The starting design is a nanobody modelled against a cyanobacterial [2Fe-2S] ferredoxin, a small electron carrier. It sits with all three CDR loops on an acidic surface made mostly of loops and a short helix.

Target sequence: MASSYQVRLYNQAEGIDKTFEVPDATSILETAEEQGMELPYSCRQGICSTCTVKTILQGRGYANEGEVDQSEGSALSEEQIAQGYVLICIAHPLSNCVFETHKEVEVLN

Starting nanobody: DVQLQESGGGLVQAGGSLRLSCAASGSGSYIVSMGWWRQAPGKEREFVARIDYERIIDLADSVKGRFTISIDSAENTLALQMNRLKPEDTAVYYCFAVLRRRYWGQGTQVTVSS

Co-folded model of the target and the binder:
């Protein structure tokens, strides 16, 4: 039985605040594009960092989820992954998630 | 990759306490989150508790006020203190850790008798 998770994508500067259901077998980016969203991407294979977003924990311990399977990607270091960065072009949700979009600049050298 | 080994399960009377431990090996210090799920016979696995890299703790409503989760980063060991146990807490408890993907332990049985 397939699970789905609620994913919220947020970025005040870009005018983005949208929540939608993502099946756990579908990438977050693909589902967002099906919702008509335009988000940064390039390779779509997890080998570049263009589609990087960052987990938002909603502060105060609320919505502390944000777990994904992004094992298909290699562009982020283990440290960056531990800091909450996610490649949405290949990431699949393992929980409800809240992300701030347009975060590539934070993971560039 | 990460290997997880649970310990501390067992049989306890209702109202009693148990402390579960989970030792993580093979990964180093870059874990996104760790925690526990449980599965009672004939039921789907359900979330119990997690602690993330910011040390923010999330607990399932059914265990709030009774369970406490903690991590000893020096020993890379996760603990779940379970107090005021009820028969409905009877389940196999699985430790998990998330890095690029979610890893599971083999589970430890907790049985709460009345």
């Amino acid at each position: 039985m397939a699970s789905s998770y609620q994913v919220r994508l947020y970025n005040q500067a870009e005018g983005i605040d949208k929540t939608f259901e993502v099946p756990d077998a579908t990438s977050i980016l693909e589902t967002a594009e099906e919702q008509g969203m335009e988000l940064p991407y390039s390779c779509r294979q997890g080998i570049c960092s263009t589609c990087t977003v960052k987990t938002i924990l909603q502060g105060r311990g609320y919505a502390n989820e944000g777990e994904v399977d992004q094992s298909e990607g290699s562009a982020l270091s283990e440290e960056q992954i531990a800091q909450g960065y996610v490649l949405i072009c290949i990431a699949h949700p393992l929980s409800n998630c809240v992300f701030e979009t347009h975060k590539e600049v934070e993971v560039l050298n | 990759d990460v290997q997880l080994q649970e310990s501390g399960g067992g049989l306890v009377q209702a109202g009693g306490s148990l402390r579960l431990s989970c030792a993580a090996s093979g990964s180093g210090s870059y874990i996104v989150s760790m925690g526990w799920w449980r599965q009672a016979p004939g039921k789907e696995r359900e979330f119990v508790a997690r602690i993330d890299y910011e040390r923010i703790i999330d607990l399932a409503d059914s265990v709030k006020g009774r369970f406490t989760i903690s991590i000893d980063s020096a020993e890379n060991t996760l603990a779940l203190q379970m107090n005021r146990l009820k028969p409905e807490d009877t389940a196999v408890y699985y430790c998990f850790a998330v890095l690029r993907r979610r890893y599971w332990g083999q589970g430890t049985q907790v049985t709460v008798s009345s």

Residues are numbered sequentially along each chain, without an antibody numbering scheme. In the binder's CDR1, Tyr30 and Val32 rest on the target helix around Ile81 and Ala82, while Ser33 hydrogen-bonds to target Glu67. CDR2 places Arg50 and Asp58 by target Asn64 and Glu65, and Tyr53 against Ala82 and Gln83. In CDR3, Arg100 pairs its backbone with target Gln70 and Ser71, and Arg102 forms a salt bridge with Glu67.

All structures and binding outcomes here are computational estimates, and none has been measured. Each trial makes one or more replacements in the binder and is compared with the incumbent, the best design so far.

The first trial, D52N, outperforms the starting design in silico and becomes the incumbent. This CDR2 position only grazes target Leu57, whether as aspartate or asparagine, but binder Arg50 now packs against Glu67 and Tyr53 against Leu57. Removing a negative charge near an acidic surface plausibly lets these neighbours settle closer.

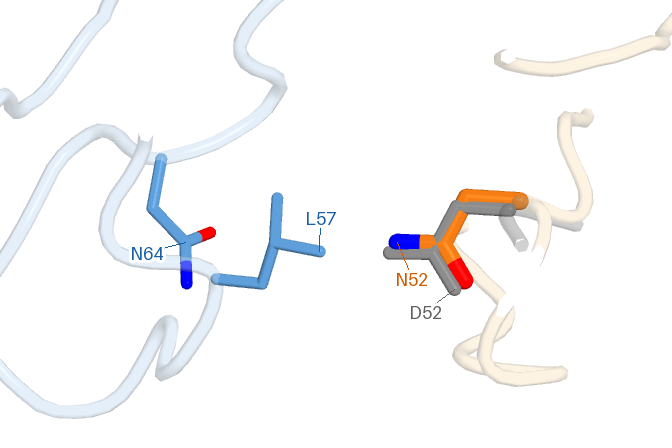
D52N near target Leu57 and Asn64, with the old side chain in gray, the new one in orange and target residues in blue. Only one of the repeated predictions is pictured each time, with dashes for its possible hydrogen bonds; a bond that most other predictions lack is treated as absent in the text.

With Y53W, the modelled interface is essentially unchanged, and tyrosine stays. Binder Tyr53 lies against target Leu57, Ala82, Gln83 and Gly84 and hydrogen-bonds to the Gln83 backbone. Tryptophan keeps Leu57 and Gly84 and adds Thr55, but gives up the rest, apparently an even trade.

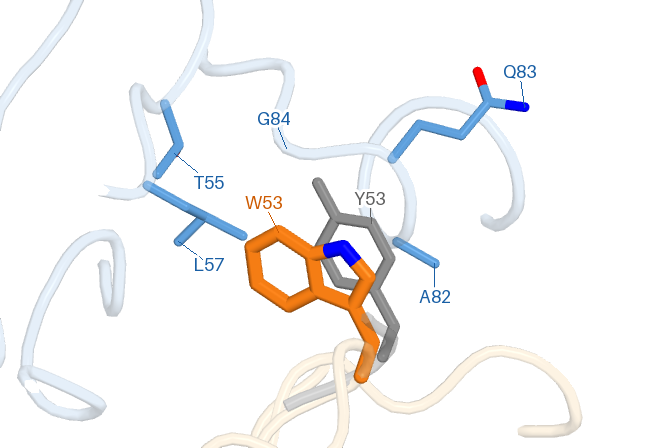
Y53W with target Thr55, Leu57, Ala82, Gln83 and Gly84.

R100Q underperforms in silico and is set aside. Besides its backbone pairing, binder Arg100 packs against target Ser71 and Ile81 and hydrogen-bonds to the backbone of Gly73 and Leu76. The glutamine variant has no reliable predicted pose, so the cause of the decline cannot be traced to any one of these interactions.

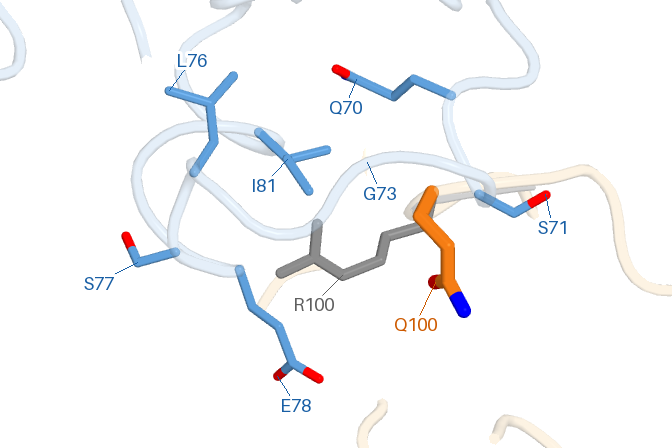
R100Q with target Gln70, Ser71, Gly73, Leu76 and Ile81.

The modelled interface deteriorates sharply with L99I, so leucine is retained. Binder Leu99, in CDR3, merely brushes target Val68 and Ile81, and the variant cannot be placed with confidence. Such light contacts do not explain the loss, although isoleucine branches closer to the backbone and might disturb the loop's shape.

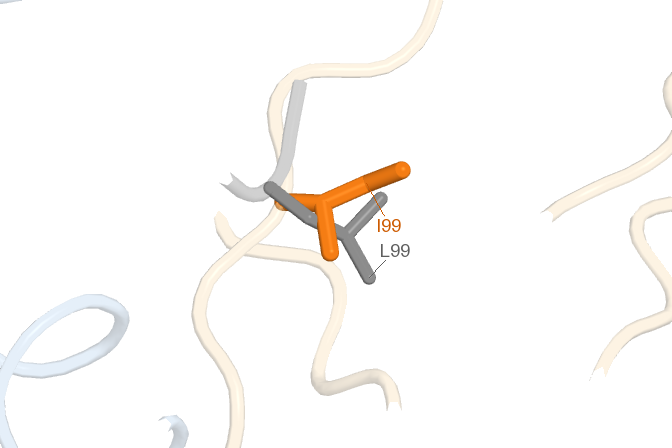
L99I, with the variant laid onto the earlier design's pose.

Y30S+N52D+R101S underperforms by a wide margin in silico and is discarded. It removes the binder ring lying on target Glu78, Glu79 and Ala82, restores the negative charge at 52, and shortens the arginine that rests on target Ser71. No dependable pose emerges, and the loss cannot be apportioned among the three replacements.

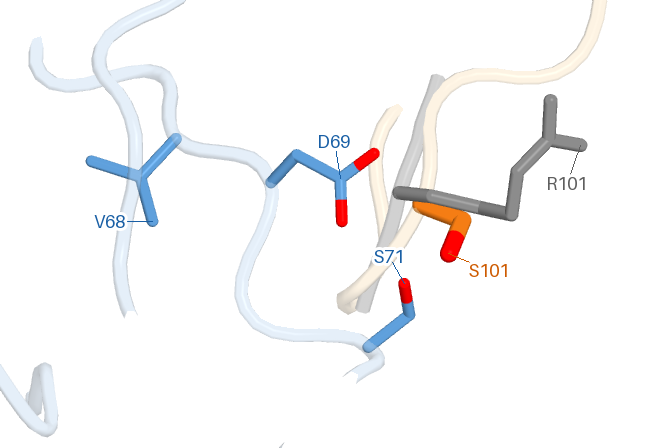
R101S, laid onto the earlier design's pose, with target Val68, Asp69 and Ser71.

Y30W performs on a par with the incumbent and is not adopted. Tryptophan covers the same target residues as tyrosine, Glu78, Glu79 and Ala82, while binder Leu99 gains contact with Glu78. This face of the helix appears to accommodate a larger ring without rewarding it.

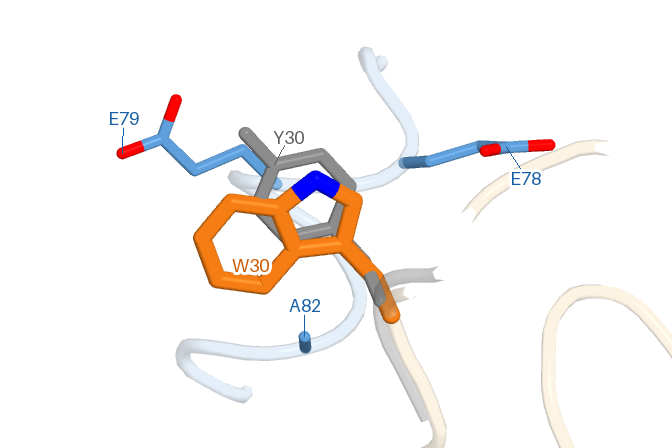
Y30W with target Glu78, Glu79 and Ala82.

Under R101L the modelled interface deteriorates greatly, and the incumbent stands. Binder Arg101 packs against target Ser71, close to Asp69, whereas the leucine variant finds no trustworthy pose. Both variants lacking this arginine have fared badly, which suggests that its positive charge or long reach suits this acidic loop.

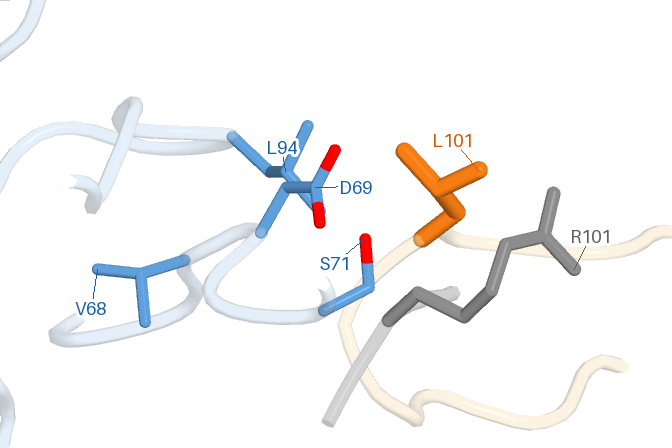
R101L with target Val68, Asp69, Ser71 and Leu94.

S33R also underperforms heavily in silico and is dropped. Binder Ser33 sits directly against target Glu67 and hydrogen-bonds to it. Arginine might seem a natural partner for glutamate, yet the model cannot settle on a placement for the variant. There is probably too little room here for a long side chain, whatever its charge.

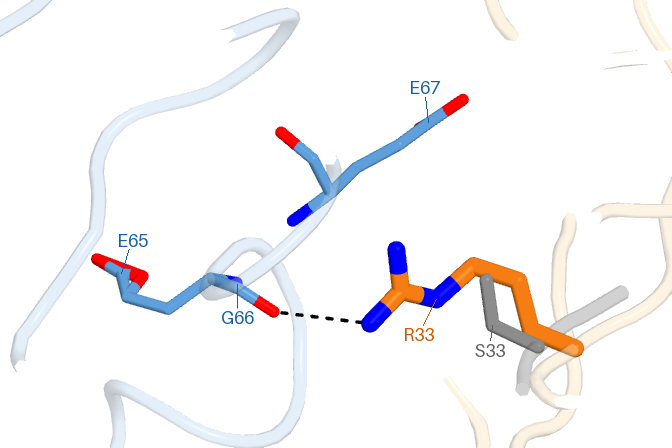
S33R with target Glu65, Gly66 and Glu67.

V32Y outperforms the incumbent by a wide margin in silico and takes its place. Binder Val32 reaches only target Ile81. Tyrosine extends across Thr55, Gly66, Glu67, Ala82 and Gly84 and hydrogen-bonds to the backbone of Glu65 and Gly66. Binder Tyr53 also gains a hydrogen bond to Thr55, and Leu99 packs against Glu78 and Ile81. Glycines and alanine leave space and expose backbone, so a long side chain with a polar tip seems well suited to bridging the target's loop and helix.

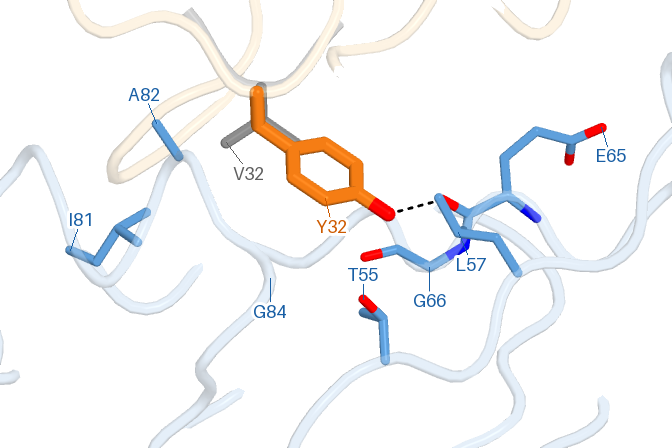
V32Y with target Thr55, Glu65, Gly66, Ile81, Ala82 and Gly84.

The modelled interface improves with G28K+I31M+F96Y, and all three replacements are carried forward. In CDR1, Lys28 skims target Glu78, where glycine had no steady contact, and Met31 touches Ala82 as lightly as isoleucine did. In CDR3, Tyr96 packs against and hydrogen-bonds to target Glu67, which phenylalanine scarcely reached. Binder Ser29 picks up Glu78 as Tyr30 leaves Glu78 and Glu79. The new hydrogen bond is an attractive explanation, but no variant separates its effect from the others.

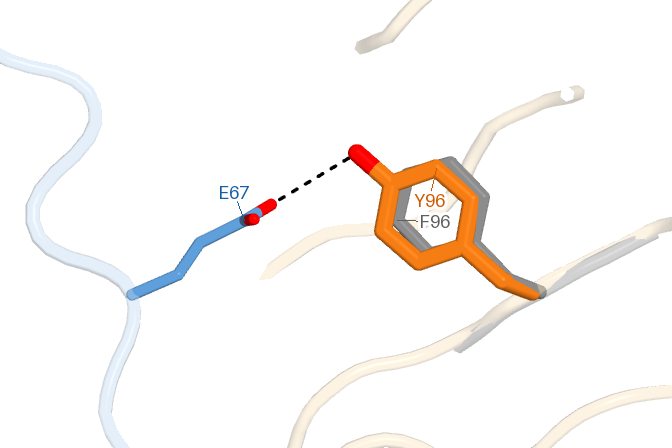
F96Y with target Glu67.

R50F underperforms in silico, so arginine remains. In the incumbent, binder Arg50 forms salt bridges with target Glu65 and Glu67. Phenylalanine packs against Asn64 and Glu67 but cannot pair with their neighbouring negative charges, and binder Tyr30 slips off Ala82. Packing appears to be a poor substitute for charge pairing here.

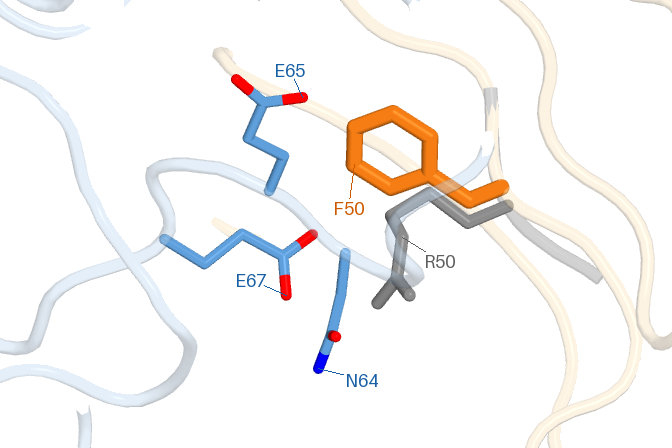
R50F with target Asn64, Glu65 and Glu67.

Y32I makes the modelled interface deteriorate steeply and is rejected. Like the original valine, isoleucine reaches only target Ile81, abandoning tyrosine's broad packing and backbone hydrogen bonds. Binder Arg100 gains contact with Gln70, but Arg50 loses its salt bridge to Glu65 and Tyr53 lets go of Gln83. A short, branched side chain seems unable to span this site or support its neighbours.

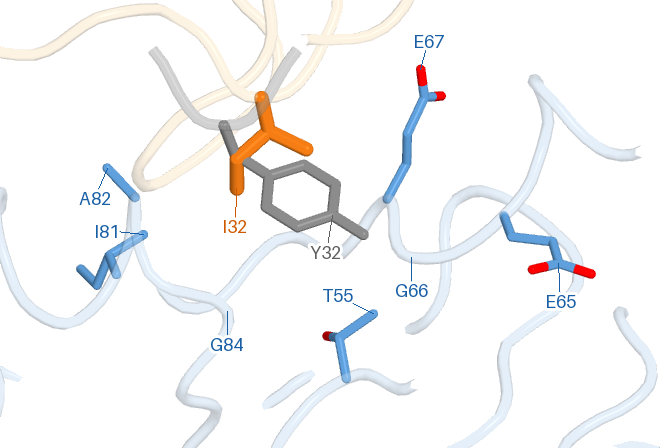
Y32I with target Thr55, Glu65, Gly66, Glu67, Ile81, Ala82 and Gly84.

R100S leaves the modelled interface about level, and the incumbent is kept. Serine preserves the backbone pairing with target Gln70 and Ser71 and the packing on Ser71, while losing Ile81 and the hydrogen bond to Leu76. In this design, the main chain at binder position 100 apparently matters more than the side chain. That does not explain why glutamine fared worse, though it was tested in an earlier incumbent.

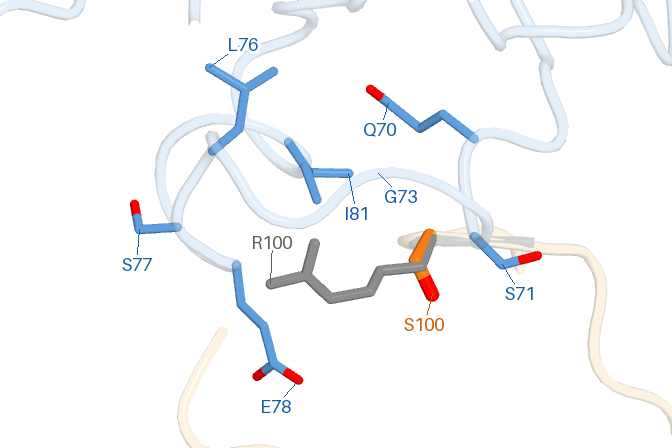
R100S with target Gln70, Ser71, Leu76 and Ile81.

Y32R roughly matches the incumbent in silico without displacing it. Arginine gives up the hydrogen bonds to target Glu65 and Gly66, but packs against Ala82 and Gly84 and hydrogen-bonds to the Ala82 backbone. Binder Tyr53 shifts from Leu57 to Ala82 and loses its Gln83 hydrogen bond, while Tyr30 leaves Ala82. Taken with valine and isoleucine, this suggests that position 32 needs length and a polar end, and that a ring is optional.

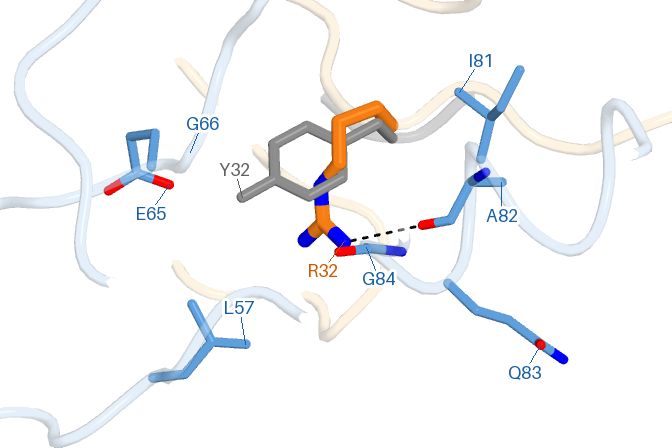
Y32R with target Glu65, Gly66, Ile81, Ala82 and Gly84.

With S33Y, the modelled interface deteriorates severely, and serine stays. Tyrosine trades the hydrogen bond to target Glu67 for one to the Glu65 backbone and packs against both glutamates. Meanwhile, binder Tyr32 loses its hydrogen bonds to Glu65 and Gly66, and Tyr30 loses Ala82. As with arginine, bulk at 33 is the likely problem: its own new contacts come at its neighbours' expense.

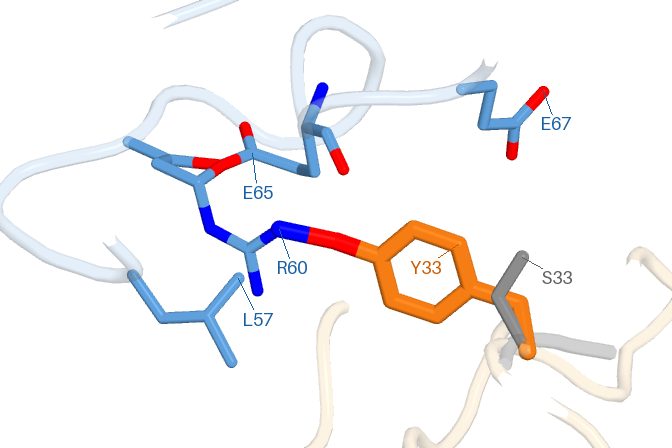
S33Y with target Leu57, Arg60, Glu65 and Glu67.

Y53H+V98F+R102L underperforms markedly in silico and is not taken forward. It alters the binder tyrosine bonded to target Thr55 and Gln83, enlarges the valine resting on Glu67, and removes the arginine bonded to the Leu94 backbone. The variant's placement is too uncertain to interpret, and any or all of the replacements could be responsible.

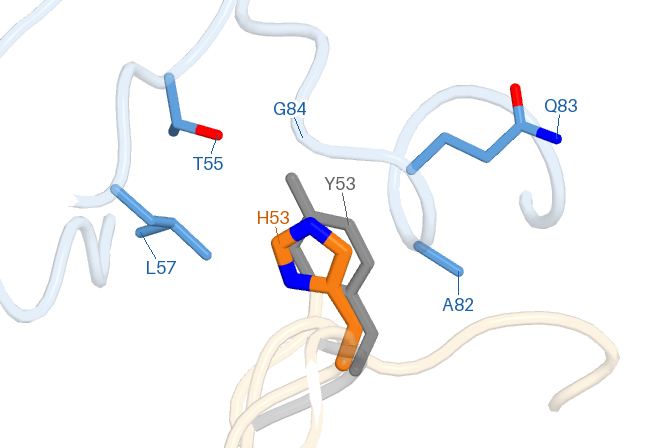
Y53H, laid onto the earlier design's pose, with target Thr55, Leu57, Ala82, Gln83 and Gly84.

Y30R makes no appreciable difference to the modelled interface, so tyrosine is retained. Binder Tyr30 by now packs only against target Ala82, which arginine just grazes, while binder Ser29 gains hydrogen bonds to Glu79 and the Glu78 backbone. Together with the tryptophan result, this points to a fairly tolerant position at the rim.

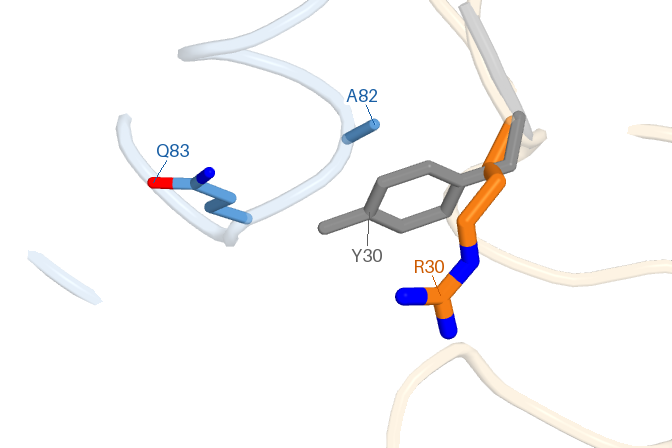
Y30R with target Ala82 and Gln83.

N52H underperforms substantially in silico, leaving the incumbent in place. Whereas asparagine hardly touches target Leu57, histidine packs against Glu65 and hydrogen-bonds to its backbone. Binder Tyr32 shifts toward Val68 and Ile81, losing Thr55 and its hydrogen bonds to Glu65 and Gly66. The larger residue seems to compete with Tyr32 for the same stretch of target backbone.

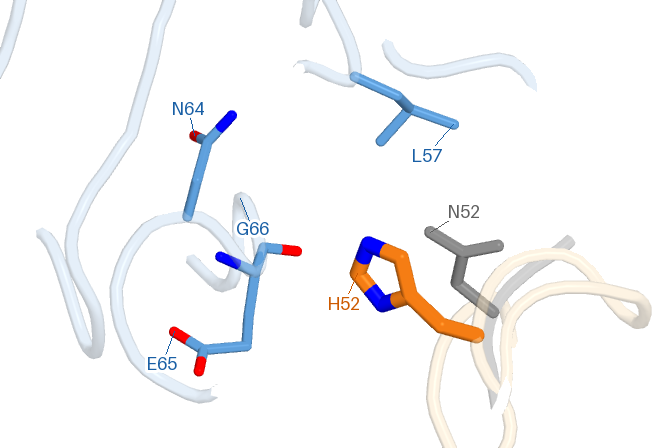
N52H with target Leu57, Asn64, Glu65 and Gly66.

The best design overall carries G28K+I31M+V32Y+D52N+F96Y. It far outperforms the starting design in silico, and its interface is predicted with confidence.

Final nanobody: DVQLQESGGGLVQAGGSLRLSCAASGSKSYMYSMGWWRQAPGKEREFVARINYERIIDLADSVKGRFTISIDSAENTLALQMNRLKPEDTAVYYCYAVLRRRYWGQGTQVTVSS

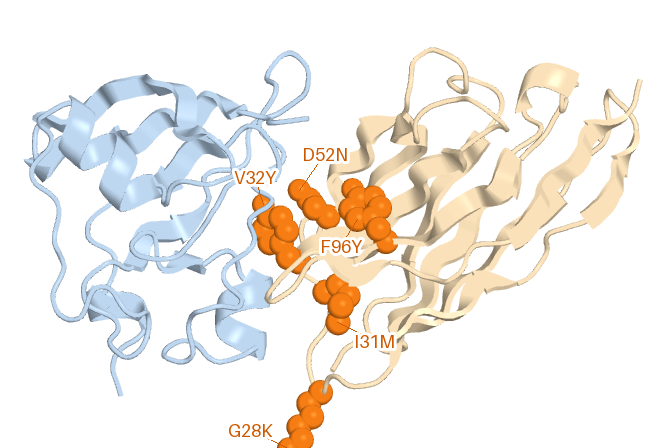
The whole final complex, with the target in pale blue, the binder in pale orange and side chains that differ from the start as orange spheres.

For this target, the predictions favor a binder that spans the gap between the Glu65–Glu67 loop and the helix around Ala82. Binder position 32 is central and calls for a long side chain with a polar tip, with tyrosine and arginine performing comparably. The target's glutamates are best met by Arg50 and a small hydrogen-bonding residue at 33, with Tyr96 adding a bond to Glu67 whose separate value is untested. Position 52 does best small and neutral, and 53 accepts tyrosine or tryptophan beside target Thr55 and Leu57.

In CDR3, the predictions favor keeping Leu99, Arg101 and the backbone pairing of position 100 with target Gln70 and Ser71, which either arginine or serine can supply. Position 30 tolerates several large side chains. The replacements to avoid are short, branched residues at 32, bulk at 33 or 52, a hydrophobic residue in place of Arg50 or Arg101, isoleucine at 99 and glutamine at 100. In these models, a new contact is of little use if it pushes Tyr32 off the target backbone and nothing makes up the loss.